# Mutating a nanobody against a bacterial protein tyrosine phosphatase

The site on this bacterial protein tyrosine phosphatase poses a mixed chemical problem. It is largely helical, with negatively charged glutamates lying close to hydrophobic side chains. A binder has to cover the greasy parts without stripping water from a carboxylate and leaving it unpaired.

Target sequence: MYREQLLFVCSRNQWRSPTAAALFDNSERYIAKSAGTSDSARIKITPGLINWADRIFVMEKRHTAILQRNYPDLIEGKSVIVLHISDDYQYQDPELIEILESRLAEYLE

Starting nanobody (VHH): QVQLVESGGGLVQAEGSLRLSCLVSGDLFSKGAVGWYRQAPGKQREFVARIGIFGNLLYADSVRGRFTISKDNSKKTLYLQMGSLQPEDTAVYYCRLYRGVEYWGQGTQVTVSS

Predicted complex (target, then binder):
Amino acid sequence: MYREQLLFVCSRNQWRSPTAAALFDNSERYIAKSAGTSDSARIKITPGLINWADRIFVMEKRHTAILQRNYPDLIEGKSVIVLHISDDYQYQDPELIEILESRLAEYLE
Amino acid sequence: QVQLVESGGGLVQAEGSLRLSCLVSGDLFSKGAVGWYRQAPGKQREFVARIGIFGNLLYADSVRGRFTISKDNSKKTLYLQMGSLQPEDTAVYYCRLYRGVEYWGQGTQVTVSS
Repeated sequence: MYREQLLFVCSRNQWRSPTAAALFDNSERYIAKSAGTSDSARIKITPGLINWADRIFVMEKRHTAILQRNYPDLIEGKSVIVLHISDDYQYQDPELIEILESRLAEYLE
Repeated sequence: QVQLVESGGGLVQAEGSLRLSCLVSGDLFSKGAVGWYRQAPGKQREFVARIGIFGNLLYADSVRGRFTISKDNSKKTLYLQMGSLQPEDTAVYYCRLYRGVEYWGQGTQVTVSS
């Protein structure tokens, strides 16, 4: 069974986007990966990751702007959703997990 | 509207096992994060285990490897299989559902004798 492929993006890929991806480690419906927009990101975003994704979730509007500037042709036809989650959390913070789940539930099942 | 009713608690000897159940009324069971918390006398309520909205499992370090959380959406029931029980696991165990608002059950007593 094909699972929908989700890419989560923040700046450095240390806390917010890896926490979001980990929500789906046991999912039968989704496969998740994460990446960062910064040159110093733990996992840097690539054209391959953008192409791999069925939907892209970014933490802030500025991440969308960076993706559009750096990969305009790839982003033009891609679904990119802003979650509006500030850089105030560490990896697996319980508050971050509950915010992520609440907001993602508006888009996912 | 949403009610959570725990059952399955009781007295058990150390190294024994128990299975807790939590029946959830209403339509939120399959849409929320569900989990177990516990509170021993004189202590703060602490996290035990949860199943997230999208299925990810989390366990407190103190129970990892001994407890297994699971759920059955068709029965609207959350389970906690507790193995290798120790006296330190003695507490009132509470079921929790969270979807923007939290809901709690009344709790079920688990007592582990040495």

Numbering is sequential along each chain, with no antibody scheme applied. All structures and mutation effects here are computational predictions, with nothing measured.

At the start, the binder's R50 and R96 form salt bridges with target E101 and E98, respectively. In CDR2, I53 contacts target E101, F54 lies against target F24, E101, L104 and L108, and N56 rests on target L23. Y98 in CDR3 leans on target E98. Each trial mutates the best design so far, the incumbent.

## Trial 1: I to N at position 53

The modeled complex suggests that I to N at position 53 loosens binding relative to the incumbent. Asparagine keeps isoleucine's packing and backbone hydrogen bond to target E101, so the contacts don't explain the drop.

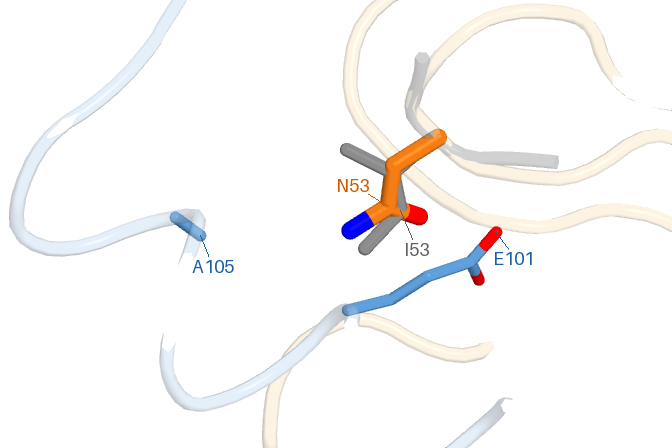
I to N at position 53 near target E101 and A105, with the old side chain gray, the new one orange and target residues blue. Here and below, any dashes link polar atoms that lie close in one sampled model; only those that persist from model to model count as bonds in the text.

## Trial 2: G to A at position 52, L to D at 57, Y to N at 98

These three mutations likely make a poorer binder than the incumbent. Binder A52 only grazes target E101, as glycine did, D57 loses a faint contact with target N26, and N98 adds a hydrogen bond to target E98. The pose shifts, bringing binder A33 and R50 onto target E98 and F54's backbone to E101, while binder N56 leaves target L23. No single mutation can be blamed.

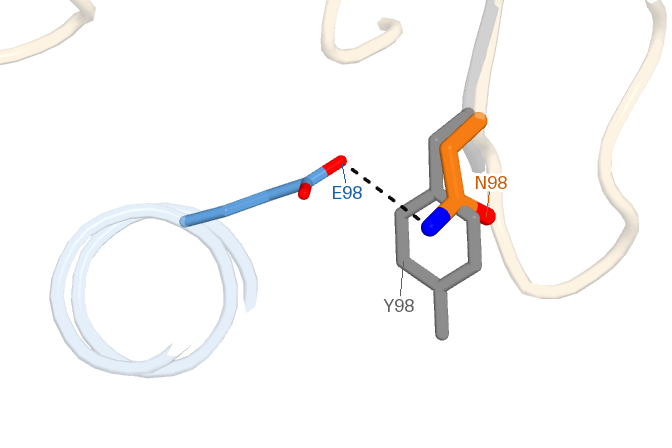
Y to N at position 98 near target E98, with the old binder laid onto the new pose.

## Trial 3: A to G at position 33, L to F at 58

With these mutations, the binder is predicted to grip better. Binder L58 hardly reached target Q92 and I97, whereas the larger phenylalanine packs against I97. G33 in CDR1 gives up a marginal contact with target E101. Binder R50 gains a salt bridge to target E98 and I53 reaches target A105, though N56 stops packing on target L23.

Better hydrophobic coverage and charge pairing plausibly both help. The two mutations carry forward together.

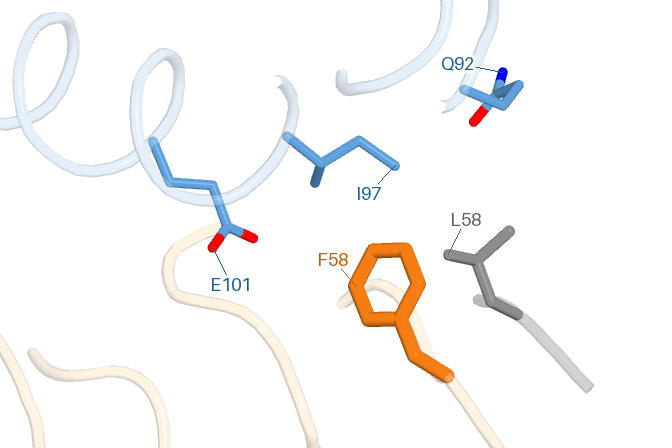
L to F at position 58, with target Q92, I97 and E101.

## Trial 4: G to A at position 52

The model suggests that this mutation alone greatly loosens binding. Alanine still only brushes target E101, and binder I53 loses its backbone hydrogen bond to that glutamate. In this version of CDR2, the added methyl may push the backbone out of register.

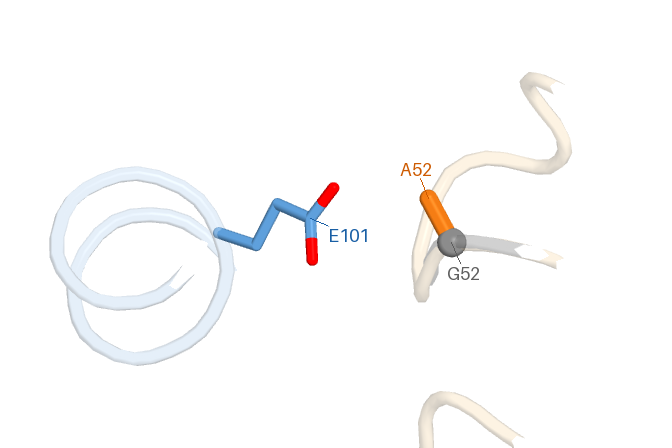
G to A at position 52 beside target E101.

## Trial 5: F to Y at position 54, N to Q at 56, Y to D at 98

This combination is likely a poorer binder than the incumbent. Binder Y54 loses phenylalanine's contact with target L104. Q56 trades a hydrogen bond to the target's L23 backbone for one to N26, and packs against L23, as does binder F58. D98 loses tyrosine's contacts with target E98 and E101, and the R50 bridge to target E98 and I53 contact with target A105 disappear. Repulsion between the new aspartate and the glutamates may contribute.

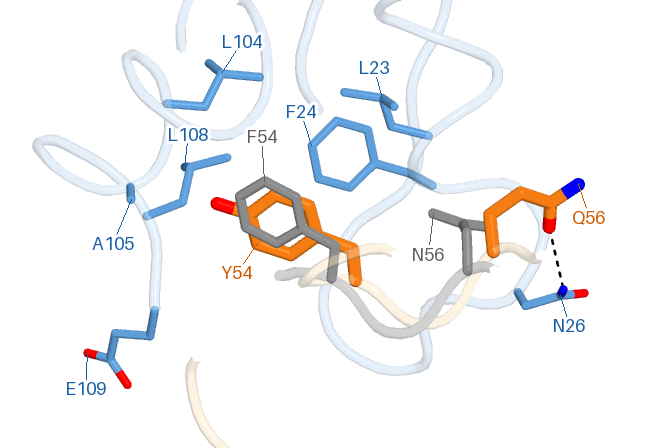
F to Y at position 54 and N to Q at 56, with target residues including L23, F24, N26 and L104.

## Trial 6: F to S at position 54

With serine here, the binder is predicted to grip far worse, and no reliable pose emerges. The phenyl ring covered target F24, L104 and L108, a surface that a small polar side chain presumably cannot fill.

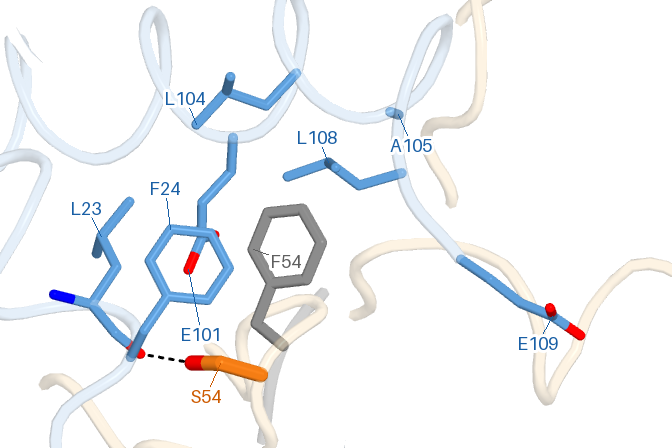
F to S at position 54, with target residues including F24, L104 and L108.

## Trial 7: R to D at position 50, R to P at 96

Modeling suggests that this pair loosens binding drastically, leaving the complex uncertain. Binder R50 bridged target E98 and E101, and R96 bridged E98. Aspartate reverses one charge, while proline removes the other and constrains the backbone. Either could be damaging.

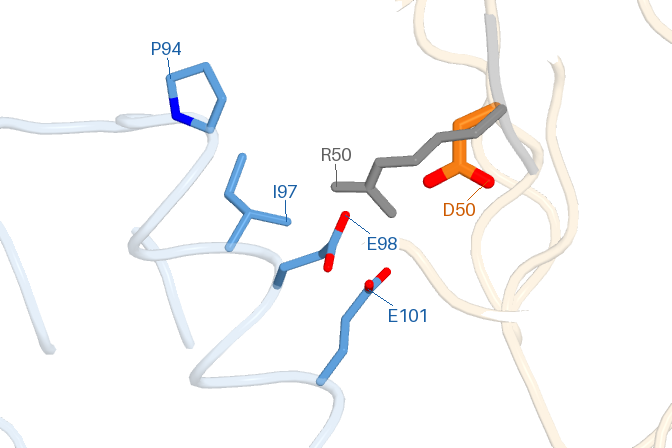
R to D at position 50 near target E98 and E101, with the variant laid onto the earlier pose.

## Trial 8: F to M at position 54, R to W at 99

The result is likely a much poorer binder, with no dependable pose. Methionine swaps the ring on the target's hydrophobic patch for a flexible chain. Tryptophan replaces the binder arginine that hydrogen-bonded to the backbone of target A105. The two effects can't be separated.

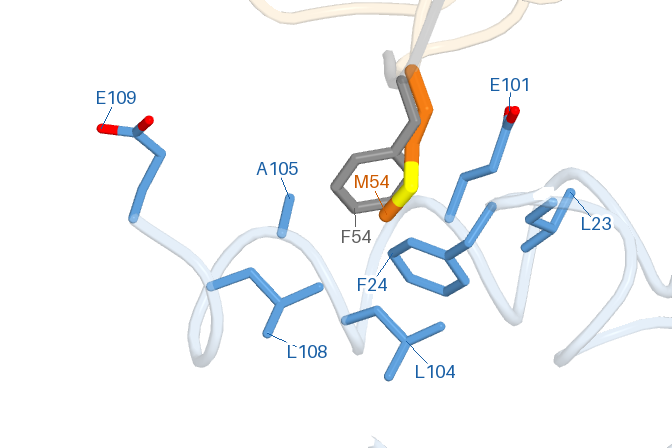
F to M at position 54, with target residues including F24, L104 and L108.

## Trial 9: F to I at position 54

With isoleucine, the predicted grip is far worse, and the binder cannot be placed confidently. Taken with serine, this suggests that hydrophobicity alone is insufficient: target F24, L104 and L108 seem to need the ring's reach and flat face.

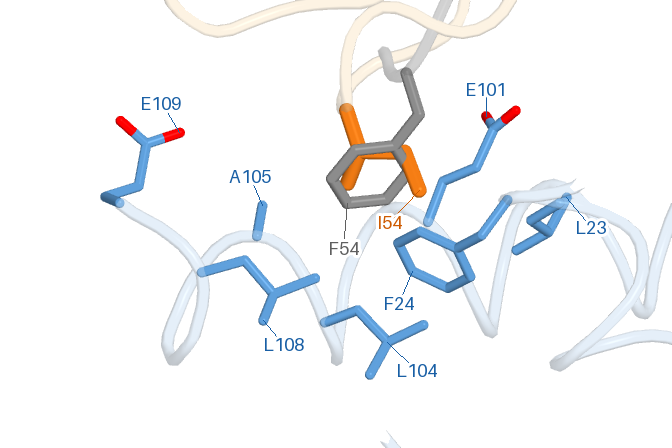
F to I at position 54, with target residues including F24, L104 and L108.

## Trial 10: G to M at position 100

The modeled complex suggests that this CDR3 mutation tightens binding. Neither glycine nor methionine makes steady target contact, but neighboring binder R99 gains a backbone hydrogen bond to target S102. The effect is probably indirect, perhaps because replacing glycine restricts the loop. M100 joins the incumbent.

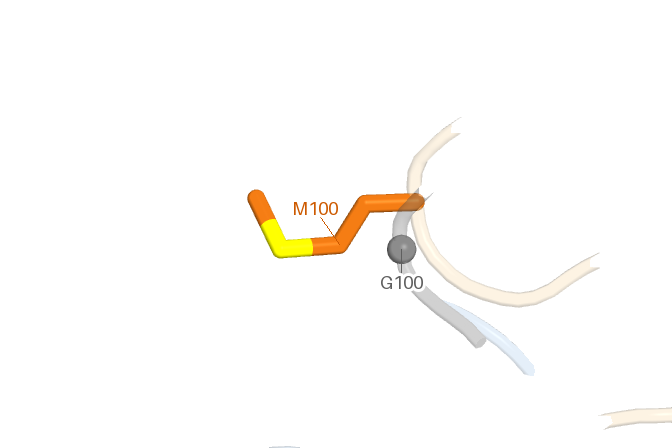
G to M at position 100, with no target residue close enough to draw.

## Trial 11: V to Q at position 101

Glutamine at binder position 101 is likely on par with the incumbent. Neither side chain engages the target steadily, which fits the neutral result. Valine stays.

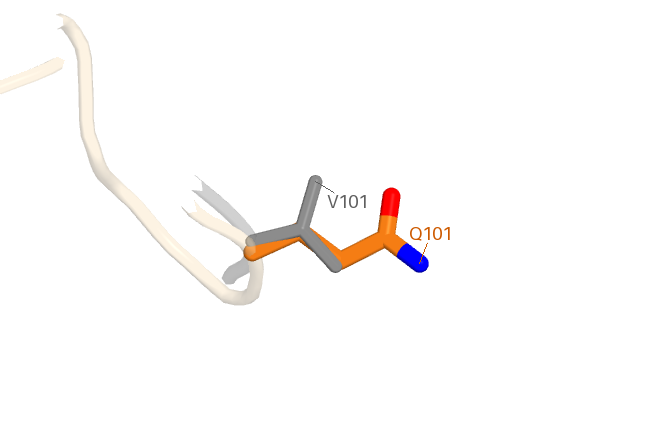
V to Q at position 101, with no target residue close enough to draw.

## Trial 12: G to Y at position 52, I to R at 53, F to V at 54

With these mutations, the binder is expected to grip far worse, and no trustworthy pose remains. Tyrosine adds bulk beside target E101, arginine replaces the isoleucine lying on target E101 and A105, and valine removes the ring from the hydrophobic patch. Losing the ring could suffice, judging by earlier trials.

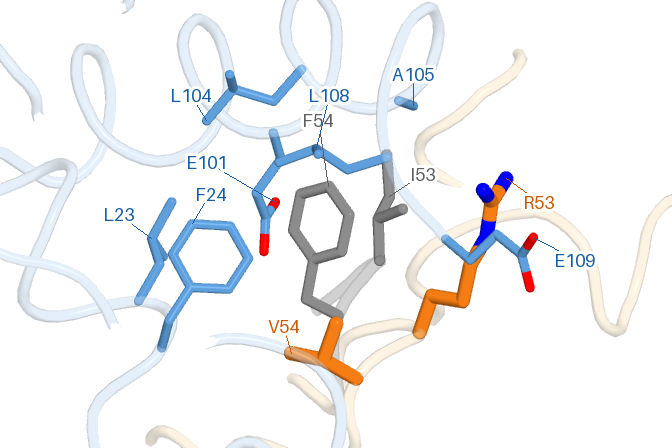
F to V at position 54 and I to R at 53 near target F24, E101, A105 and L108, with the variant laid onto the earlier pose.

## Trial 13: G to A at position 52, N to G at 56, Y to T at 98

The model suggests that this combination tightens binding. Binder A52 now packs against target E101. G56 replaces asparagine's contacts with a backbone-to-backbone hydrogen bond to target L23, and binder G55 bonds through its backbone to target N26. Binder F54 trades target E101 for L23, and framework F47 reaches target P94.

CDR3 gives ground: T98 only skims target E98 and lacks tyrosine's hydrogen bond to E101, while binder R99 loses its bonds to target S102 and A105.

The same alanine was strongly disfavored alone in trial 4, so context matters. Glycine at 56 may let CDR2 settle closer, or the smaller threonine may make room. All three mutations carry forward.

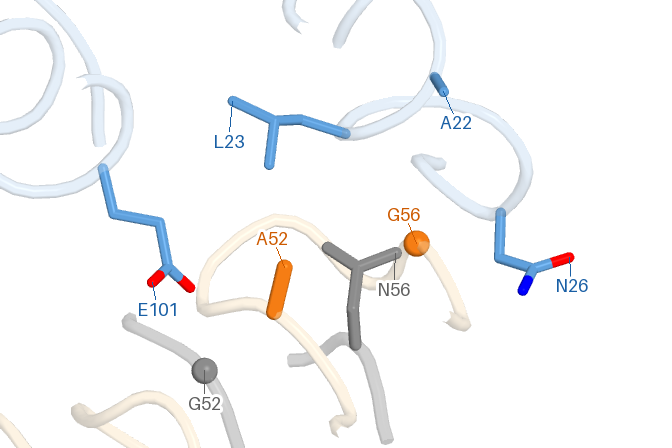
N to G at position 56 and G to A at 52, with target A22, L23, N26 and E101.

## Trial 14: R to I at position 50, L to K at 57

This pair likely makes a far poorer binder. Binder I50 loses the salt bridges to target E98 and E101 and merely grazes P94, while binder F54 slips off target L23. K57 brushes target N26 just as leucine did, so the missing arginine is the likelier cause.

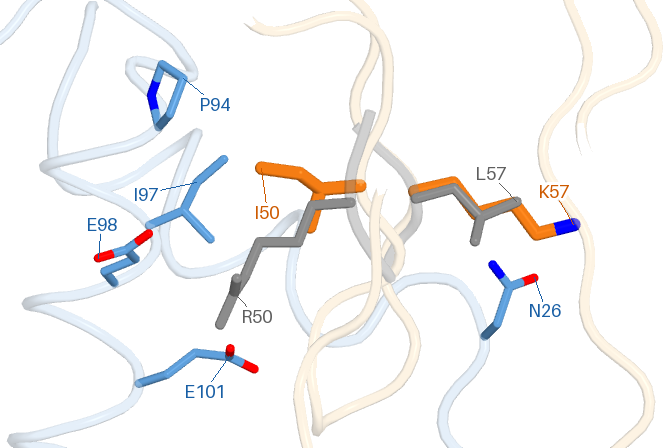
R to I at position 50 and L to K at 57, with target N26, P94, I97, E98 and E101.

## Trial 15: G to N at position 33, F to G at 58, T to D at 98

With these mutations, the predicted grip is much worse and the pose unresolved. In the incumbent, binder F58 covers target A22, L23, Q92 and I97, which glycine cannot do. Asparagine adds bulk near target E101, and aspartate puts a like charge near target E98. Any of these may contribute.

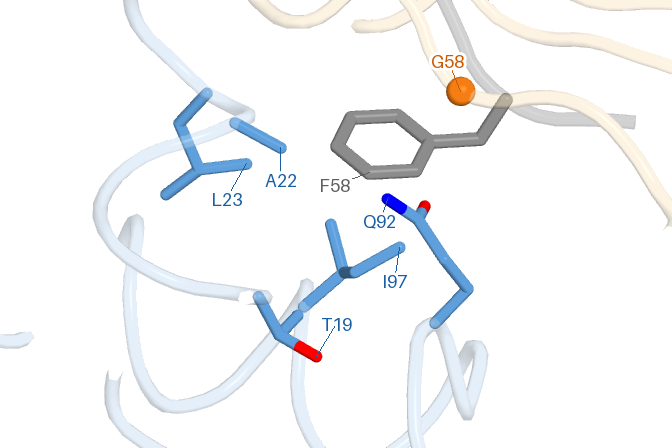
F to G at position 58, with target T19, A22, L23, Q92 and I97.

## Trial 16: G to F at position 33, L to G at 57

Modeling suggests that this pair sharply loosens binding, with no credible pose. Both original residues had only glancing contacts, with target E101 and N26 respectively. A ring at 33 may crowd the interface, or glycine at 57 may unsettle CDR2.

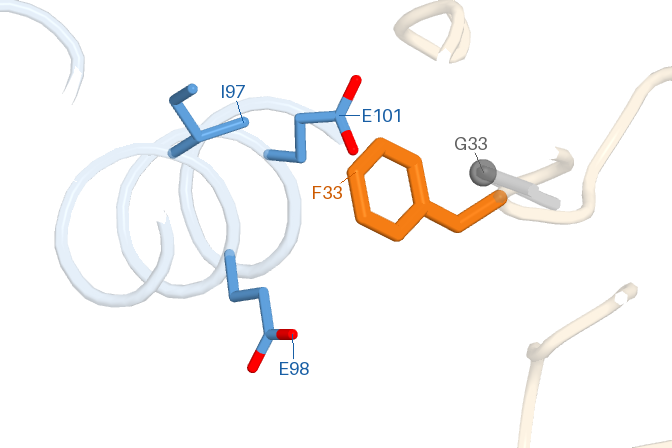
G to F at position 33, with target I97, E98 and E101.

## What this target wants

The best design comes from trial 13 and is predicted to bind far better than the start, with a confidently modeled interface. It carries G33, A52, G56, F58, T98 and M100.

Final sequence: QVQLVESGGGLVQAEGSLRLSCLVSGDLFSKGGVGWYRQAPGKQREFVARIAIFGGLFYADSVRGRFTISKDNSKKTLYLQMGSLQPEDTAVYYCRLTRMVEYWGQGTQVTVSS

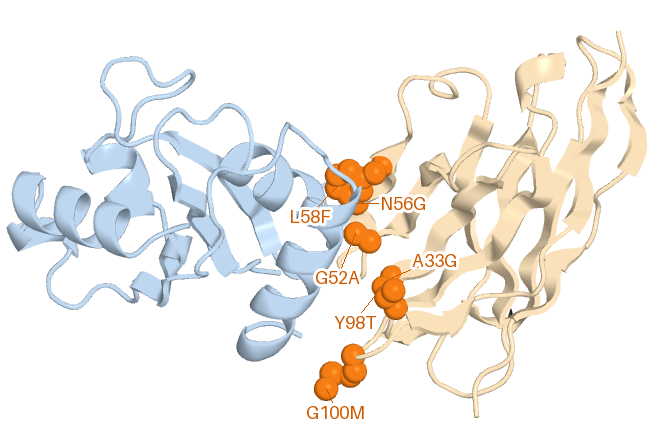
The final complex, with the target pale blue, the binder pale orange and side chains that differ from the start as orange spheres.

The predictions favor a CDR2-led interface with phenylalanine at binder position 54, covering target L23, F24, L104 and L108, and at 58, covering target A22, L23, Q92 and I97. They favor arginine at 50 for target E98 and E101, with binder R96 also pairing with E98.

Isoleucine is preferred to asparagine at binder position 53, whose backbone bonds to target E101. Glycines at 55 and 56 offer backbone hydrogen bonds to target N26 and L23, though G56 and A52 are supported only as a package with T98. Methionine at 100 seems to help indirectly.

The predictions argue against replacing the ring at 54 or the arginine at 50. More tentatively, since these mutations never came alone, avoid bulk at 33 and aspartate at 98, both close to the target's glutamates.